# Mutating a minibinder against an anti-sigma factor antagonist

A surface that mixes hydrophobic side chains with charges and exposed backbone poses a chemical problem: a binder has to cover the oily parts while compensating any polar group that it takes away from water. The site considered here, on an anti-sigma factor antagonist from Actinomycetes, is such a surface, with leucine-rich helices beside loops bearing acidic residues.

Target sequence: MDLQVRSEVRGGWTVVAVSGELDADTVPVLSDHLEETPGERVVVDLSGVPFMDTTGLSLMLDWHRRLDGAGGQFRMASLQPSVHKLFRLTELTEVMHIHASVADATT

Starting sequence of the 84-residue helical minibinder: SLRRVMARILKNPNLLPLFFDYIRIFMKKARRLIAAGRTGELPALIDELVGEFEPKAREIVGGRDPQFVEEVVRWLRDTLRGLA

The predicted pose of the binder on its target:
Amino acid sequence: MDLQVRSEVRGGWTVVAVSGELDADTVPVLSDHLEETPGERVVVDLSGVPFMDTTGLSLMLDWHRRLDGAGGQFRMASLQPSVHKLFRLTELTEVMHIHASVADATT
Amino acid sequence: SLRRVMARILKNPNLLPLFFDYIRIFMKKARRLIAAGRTGELPALIDELVGEFEPKAREIVGGRDPQFVEEVVRWLRDTLRGLA
């Protein structure tokens, strides 16, 4: 099953919508897209992501640190329960900028 | 607290990848067992992976902080149990 990634600009944020599973096999697709994404204010819409392993988690953490260091911000929106659980169990819910929806993350 | 343990792991360039690798390995193997209807084997898988992790974590941390190693090992086990 292929990972689908698309992006658009909303209210000064680049919204990167992801559909499919994020693991070692698919993370490069999202990573390559993020490297080509302009701007330092990024929201990743995870509403289409039913599964993420720690390769996916590491990509999120790396971009969080990268944009924070550049004076921007990396936000995650619409986490499905299994993905949210991964961040909770690794104690990263207070580290990451997690939002209930893209609308919440872009206002 | 687990927040303090994770903060130390996040700052350790050798321990963090190891910790995440064992979570990833578990998630991959657990999904295969669950899909095969073999969820009863998950506790044994957890014990196996934690047993492999512990000596590697001790090597990275060194002998000066055995309590931290115990906390990291306990946290890995708890994380895997929660993901099961």
């Amino acid at each position: 099953m292929d990972l689908q990634v698309r992006s658009e600009v909303r209210g000064g944020w680049t919204v990167v919508a992801v559909s499919g599973e994020l693991d070692a096999d698919t993370v490069p697709v999202l990573s390559d897209h993020l490297e080509e994404t302009p701007g330092e204010r990024v929201v990743v819409d995870l509403s289409g992501v039913p599964f993420m392993d720690t390769t996916g988690l590491s990509l999120m953490l790396d971009w969080h640190r990268r944009l924070d260091g550049a004076g921007g911000q990396f936000r995650m929106a619409s986490l499905q329960p299994s993905v949210h659980k991964l961040f909770r169990l690794t104690e990263l819910t207070e580290v990451m900028h997690i939002h209930a929806s893209v609308a919440d993350a872009t206002t | 607290s687990l927040r303090r343990v994770m903060a130390r792991i996040l700052k350790n360039p050798n321990l963090l990848p190891l910790f995440f690798d064992y979570i990833r390995i578990f998630m991959k193997k657990a999904r295969r067992l669950i899909a095969a209807g073999r969820t009863g084997e998950l506790p044994a898988l957890i014990d196996e992976l934690v047993g492999e992790f512990e000596p590697k974590a001790r090597e990275i941390v060194g002998g000066r902080d055995p309590q931290f190693v115990e906390e990291v090992v306990r946290w890995l086990r708890d994380t895997l149990r929660g993901l099961a």

All structures and binding effects described here were computed rather than measured, and they may be mistaken. Each design was compared with its parent, the best sequence up to that point.

## Leu10→Glu

Per the model, Leu10→Glu probably impaired recognition of the target. In the binder's first helix, Leu10 had rested against target Leu92 and hydrogen-bonded through its backbone to target Arg65. Glutamate replaced both contacts with a salt bridge to Arg65, and the backbone of binder Arg24 lost its hydrogen bond to target Thr54. The new charge pair apparently did not repay the lost packing, and the starting design remained the parent.

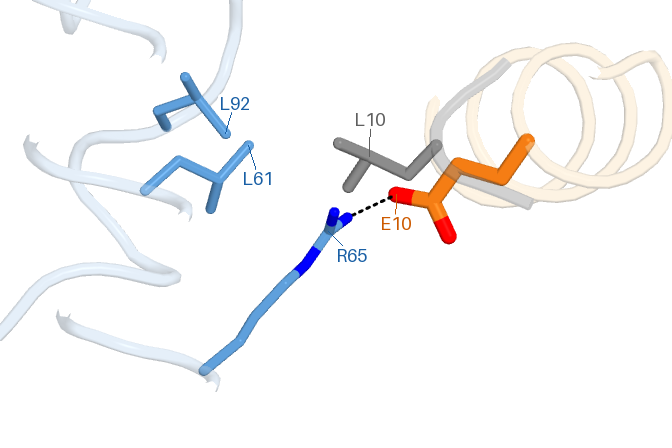
Leu10→Glu, with the old side chain in gray, the new one in orange, and target Leu61, Arg65 and Leu92 in blue. Throughout, dashed lines are the polar contacts of just the one model drawn; a bond that most other predictions lack is treated as absent in the text.

## Met27→Gln

When introduced into this binder, Met27→Gln greatly improved predicted binding. Met27, in the second helix, had lain against target Phe51, Asp53 and Leu86. Glutamine gave up Leu86 but kept the other two, and it added hydrogen bonds to the backbone of target Met52 and Thr54. Elsewhere, binder Met6 gained contact with target Thr90, and binder Phe20 with target Leu61.

Glutamine is about as long as methionine but ends in an amide, so it probably filled similar space while satisfying backbone groups that methionine could not. This design became the parent.

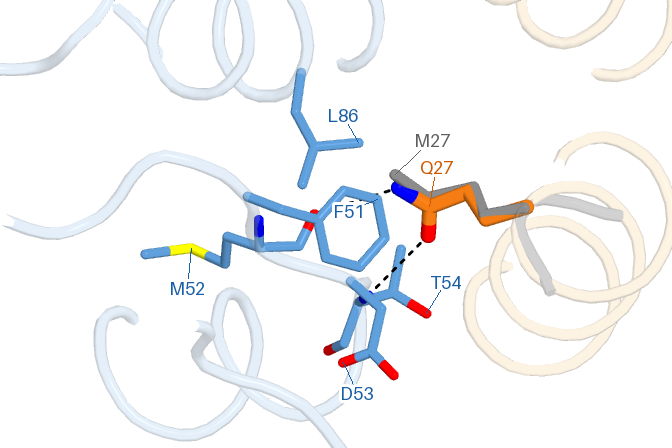
Met27→Gln beside target Phe51, Met52, Asp53, Thr54 and Leu86.

## Ile23→Val

Variant Ile23→Val was predicted to be affinity-lowering. Both residues met target Thr54 from the second helix, but with valine the backbone of neighboring binder Arg24 no longer bonded to that threonine. Being one carbon smaller, valine may have fitted less snugly. Isoleucine was retained.

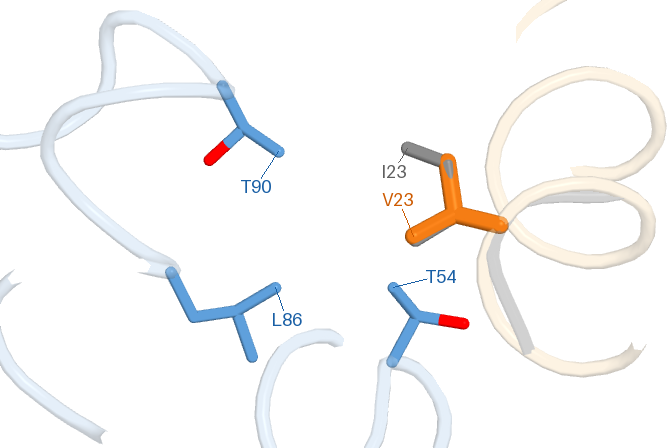
Ile23→Val with target Thr54, Leu86 and Thr90.

## Phe20→Thr

According to the model, Phe20→Thr probably impaired recognition severely. From the second helix, Phe20 had spread across target Thr54, Leu57, Ser58 and Leu61, with its backbone hydrogen-bonded to Thr54. Threonine kept only the Thr54 contacts, and binder Thr79 lost its hydrogen bond to the backbone of target Leu89. A short, polar side chain seemed unable to cover this stretch of helix, and the mutation was dropped.

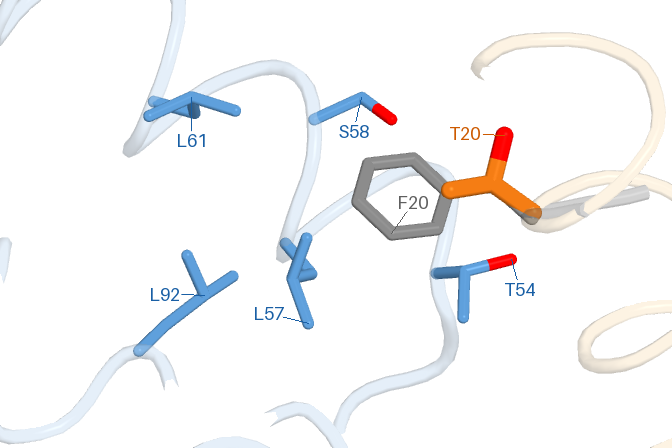
Phe20→Thr facing target Thr54, Leu57, Ser58, Leu61 and Leu92.

## Arg3→Asn

Introducing Arg3→Asn had essentially no effect on computed binding. Arginine in the first helix had only grazed target Glu94, and asparagine similarly grazed target Glu91, suggesting a peripheral position. Binder Phe20 also lost contact with target Ser58 and Leu61, and binder Arg24 lost its bond to target Thr54, so those losses alone need not be costly. The parent stayed the same.

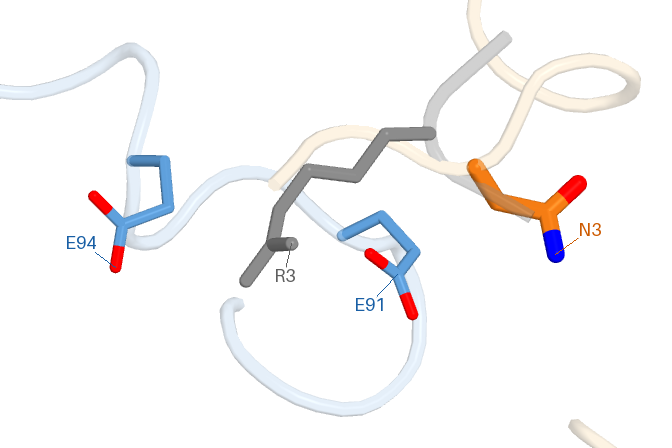
Arg3→Asn near target Glu91 and Glu94.

## Leu83→Val

The prediction classed Leu83→Val as strongly affinity-lowering. Leu83, in the fourth helix, had nestled against target Leu86 and Leu89, which the shorter valine scarcely reached. Binder Thr79 lost its bond to the Leu89 backbone, and binder Phe20 lost contact with target Ser58 and Leu61. Hydrophobic character was apparently insufficient without leucine's reach, and leucine stayed.

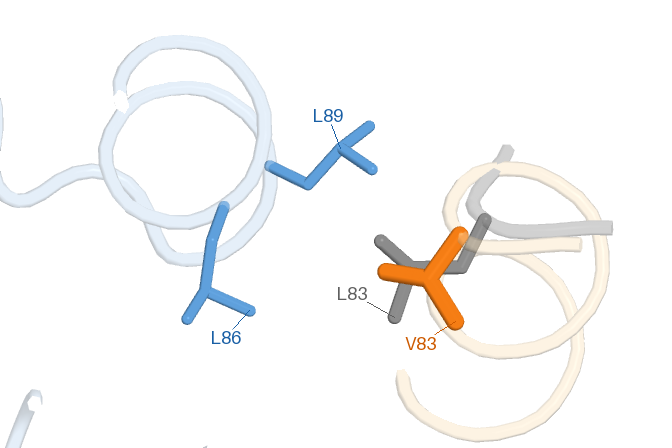
Leu83→Val opposite target Leu86 and Leu89.

## Phe20→Asn

Per the model, Phe20→Asn probably caused a large loss of recognition. The variant could not be placed reliably on the target, leaving its contacts unknown. A small amide would plausibly be a poor substitute for the ring that had covered target Leu57 and Leu61. It was not carried forward.

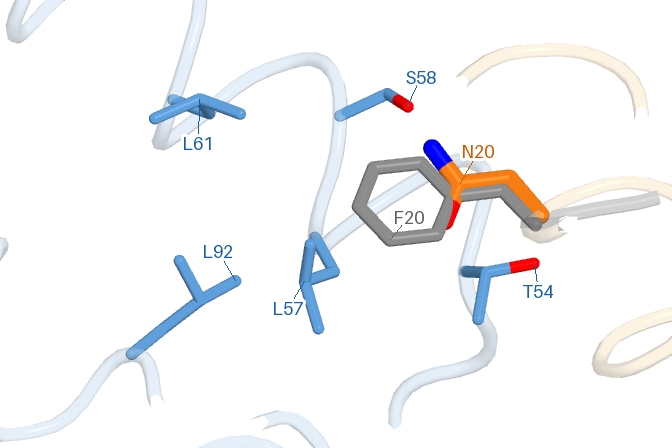
Phe20→Asn laid onto the parent's pose, with target Thr54, Leu57, Ser58, Leu61 and Leu92.

## Phe20→Arg

When placed in the parent, Phe20→Arg sharply impaired predicted binding and was set aside. No dependable bound arrangement emerged. Arginine has ample length, but it would probably have brought an unpartnered charge to the target leucines that phenylalanine had covered.

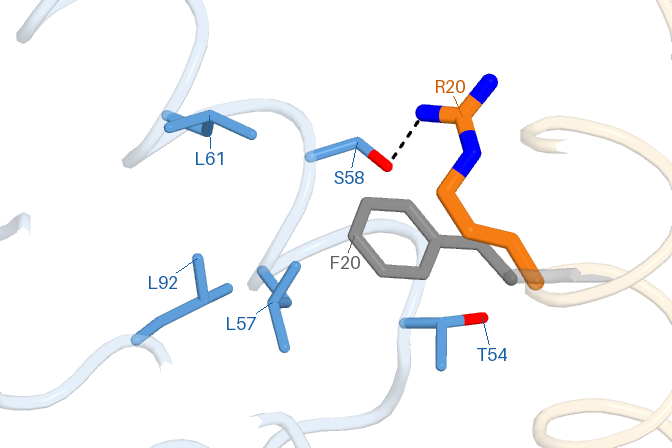
Phe20→Arg with target Thr54, Leu57, Ser58, Leu61 and Leu92.

## Gln27→Asn

Variant Gln27→Asn was computed to lower affinity greatly. Its binding geometry was uncertain, so the explanation rests on the parent's contacts. Asparagine carries the same amide on a chain one methylene shorter, perhaps too short to reach the backbone of target Met52 and Thr54. Glutamine was kept.

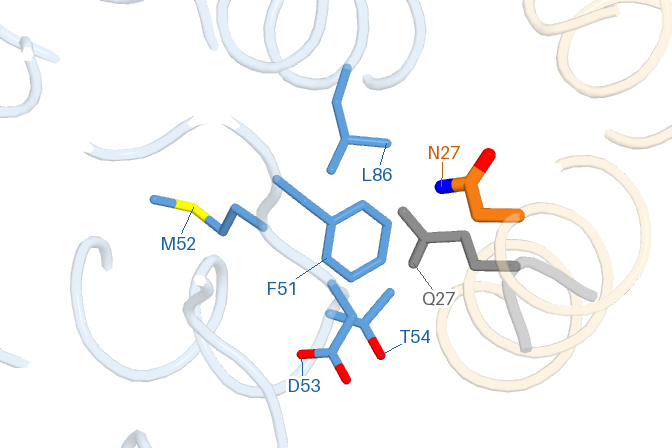
Gln27→Asn with target Phe51, Met52, Asp53, Thr54 and Leu86.

## Phe20→Gln

In the model, Phe20→Gln probably weakened recognition by a wide margin, and it was discarded. There was no trustworthy complex to inspect. The amide that suited position 27 had backbone partners there, whereas here it would presumably have faced the hydrocarbon of target Leu57 and Leu61.

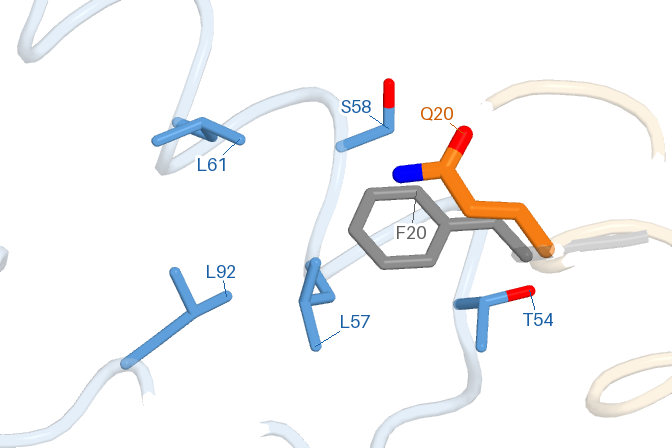
Phe20→Gln alongside target Thr54, Leu57, Ser58, Leu61 and Leu92.

## Arg31→Lys

Introducing Arg31→Lys impaired modelled binding. Arg31, in the second helix, had formed a salt bridge with target Glu21 while leaning on target Phe51. Lysine preserved the salt bridge but lost the contact with the ring. Arginine's broad, flat end therefore seemed to contribute packing as well as charge, and it remained in the parent.

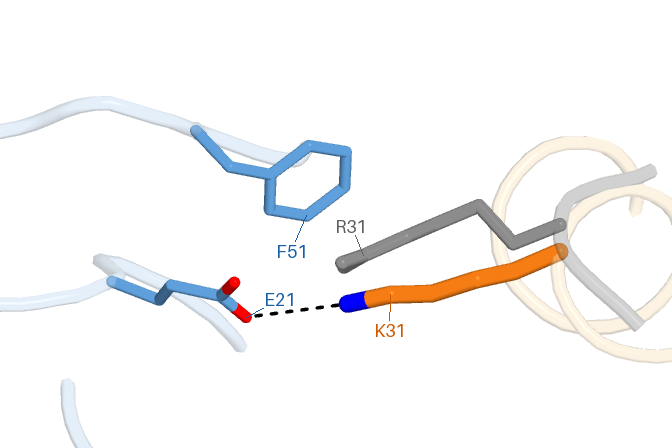
Arg31→Lys beside target Glu21 and Phe51.

## Leu83→Gly

Variant Leu83→Gly was predicted to be strongly affinity-lowering and was not kept. Its position on the target could not be established. Glycine offers no side chain to target Leu86 and Leu89 and also tends to destabilize helices, and either effect could have contributed.

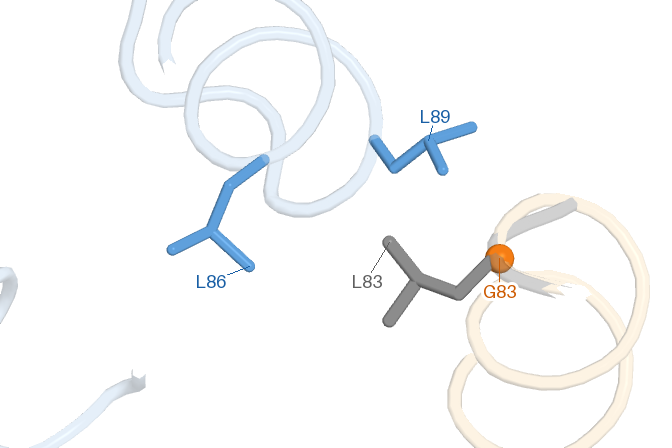
Leu83→Gly laid onto the parent's pose, with target Leu86 and Leu89.

## Phe20→Ile

Per the model, Phe20→Ile probably impaired recognition severely, leaving the parent unchanged. Although isoleucine is hydrophobic, the variant settled into no reliable binding mode. Like threonine, it branches next to the backbone, a shape that may be ill suited to reaching past target Thr54 toward Leu57.

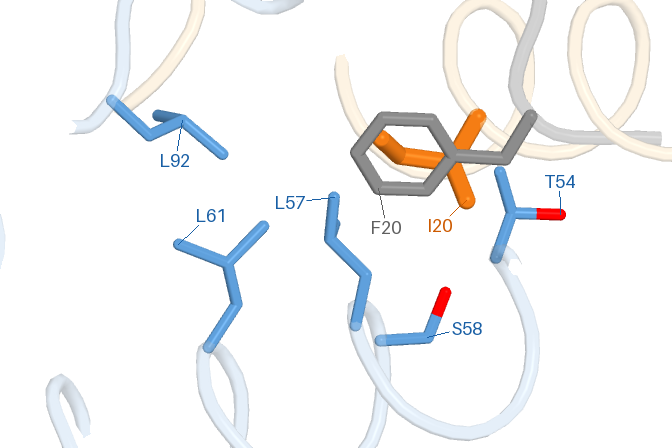
Phe20→Ile with target Thr54, Leu57, Ser58, Leu61 and Leu92.

## Leu2→Tyr

When introduced into this binder, Leu2→Tyr improved predicted binding. In the parent, Leu2 of the N-terminal loop had only brushed target Glu91, whereas Tyr2 hydrogen-bonded to it through the binder's backbone. Because that bond did not involve the side chain, the contacts do not fully explain the preference for tyrosine, which may have repositioned the terminus. This design, carrying both Tyr2 and Gln27, became the parent.

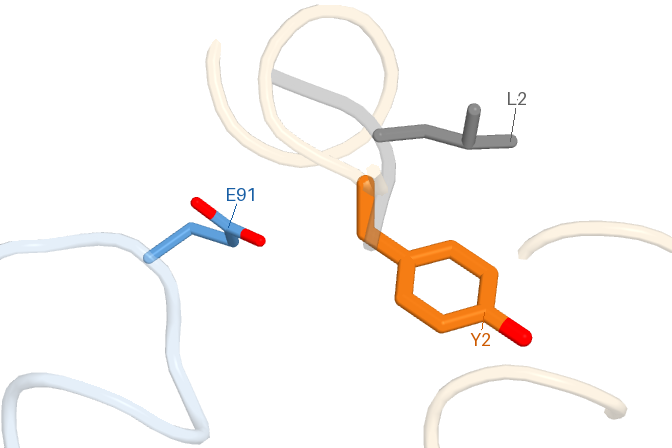
Leu2→Tyr near target Glu91.

## Phe20→Ile in the Tyr2 parent

In this parent too, Phe20→Ile was computed to be strongly affinity-lowering and was dropped. The bound structure was again uncertain. Tyr2 apparently could not make up for removing the ring from the target helix.

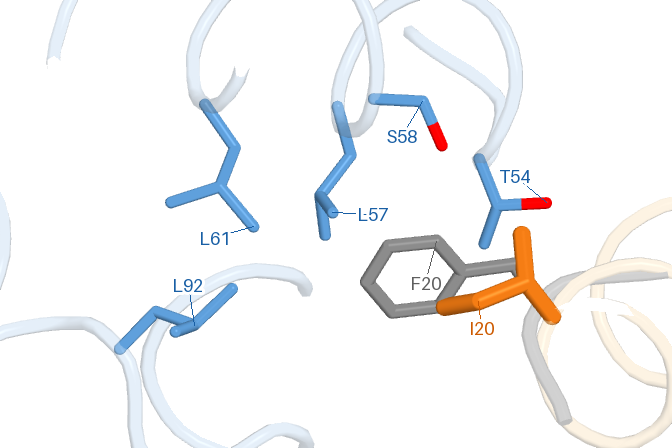
Phe20→Ile shown with target Thr54, Leu57, Ser58, Leu61 and Leu92.

## Phe20→Leu

According to the model, Phe20→Leu probably left recognition intact. Leucine kept the backbone hydrogen bond to target Thr54 and the packing against Thr54 and Leu57, although it did not reach Ser58 or Leu61.

Leucine and isoleucine are isomers, so their different outcomes point to shape. Taken together, the mutations at position 20 suggest a need for a nonpolar side chain that branches farther from the backbone and reaches target Leu57, with aromaticity optional. Having no clear advantage, leucine was not carried forward.

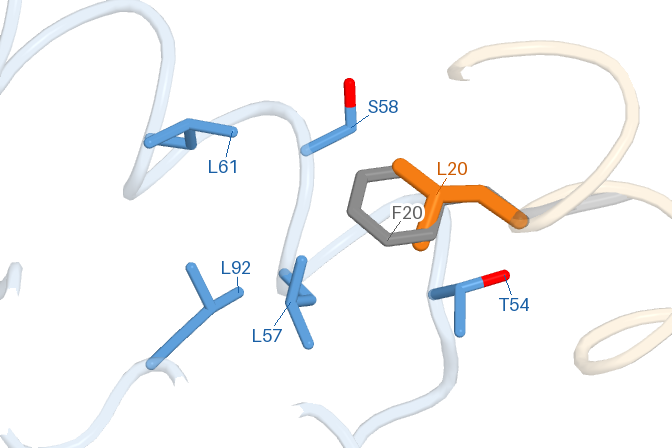
Phe20→Leu facing target Thr54, Leu57, Ser58, Leu61 and Leu92.

## What this target wants from a binder

The best design overall was Leu2→Tyr + Met27→Gln, which had a confidently modelled interface and was predicted to bind far better than the start.

Its sequence: SYRRVMARILKNPNLLPLFFDYIRIFQKKARRLIAAGRTGELPALIDELVGEFEPKAREIVGGRDPQFVEEVVRWLRDTLRGLA

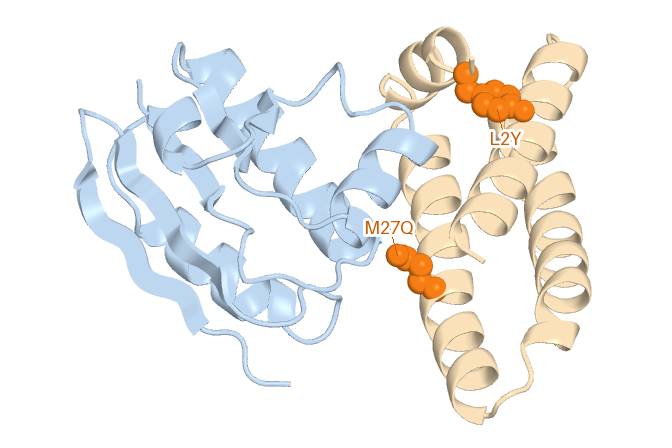
The whole complex, with the target in pale blue, the binder in pale orange, and the side chains from Leu2→Tyr + Met27→Gln as orange spheres.

The predictions favored two hydrophobic anchors with a well-placed polar group between them. Binder position 20 was best served by phenylalanine or leucine against target Thr54 and Leu57, and position 83 by leucine against target Leu86 and Leu89. At position 27, glutamine supplied an amide with enough reach to bond to the backbone of target Met52 and Thr54.

Around this core, the model preferred binder Arg31 against target Glu21 and Phe51, binder Ile23 against target Thr54, binder Leu10 against target Leu92, and binder Tyr2 beside target Glu91. Position 3 accepted either arginine or asparagine.

The predictions argued against polar, charged or β-branched residues at position 20, against trading Leu10's packing for a salt bridge, and against smaller side chains at positions 23, 27, 31 and 83. Even chemically conservative mutations lowered expected affinity at those four positions, suggesting that length and shape mattered alongside chemical class.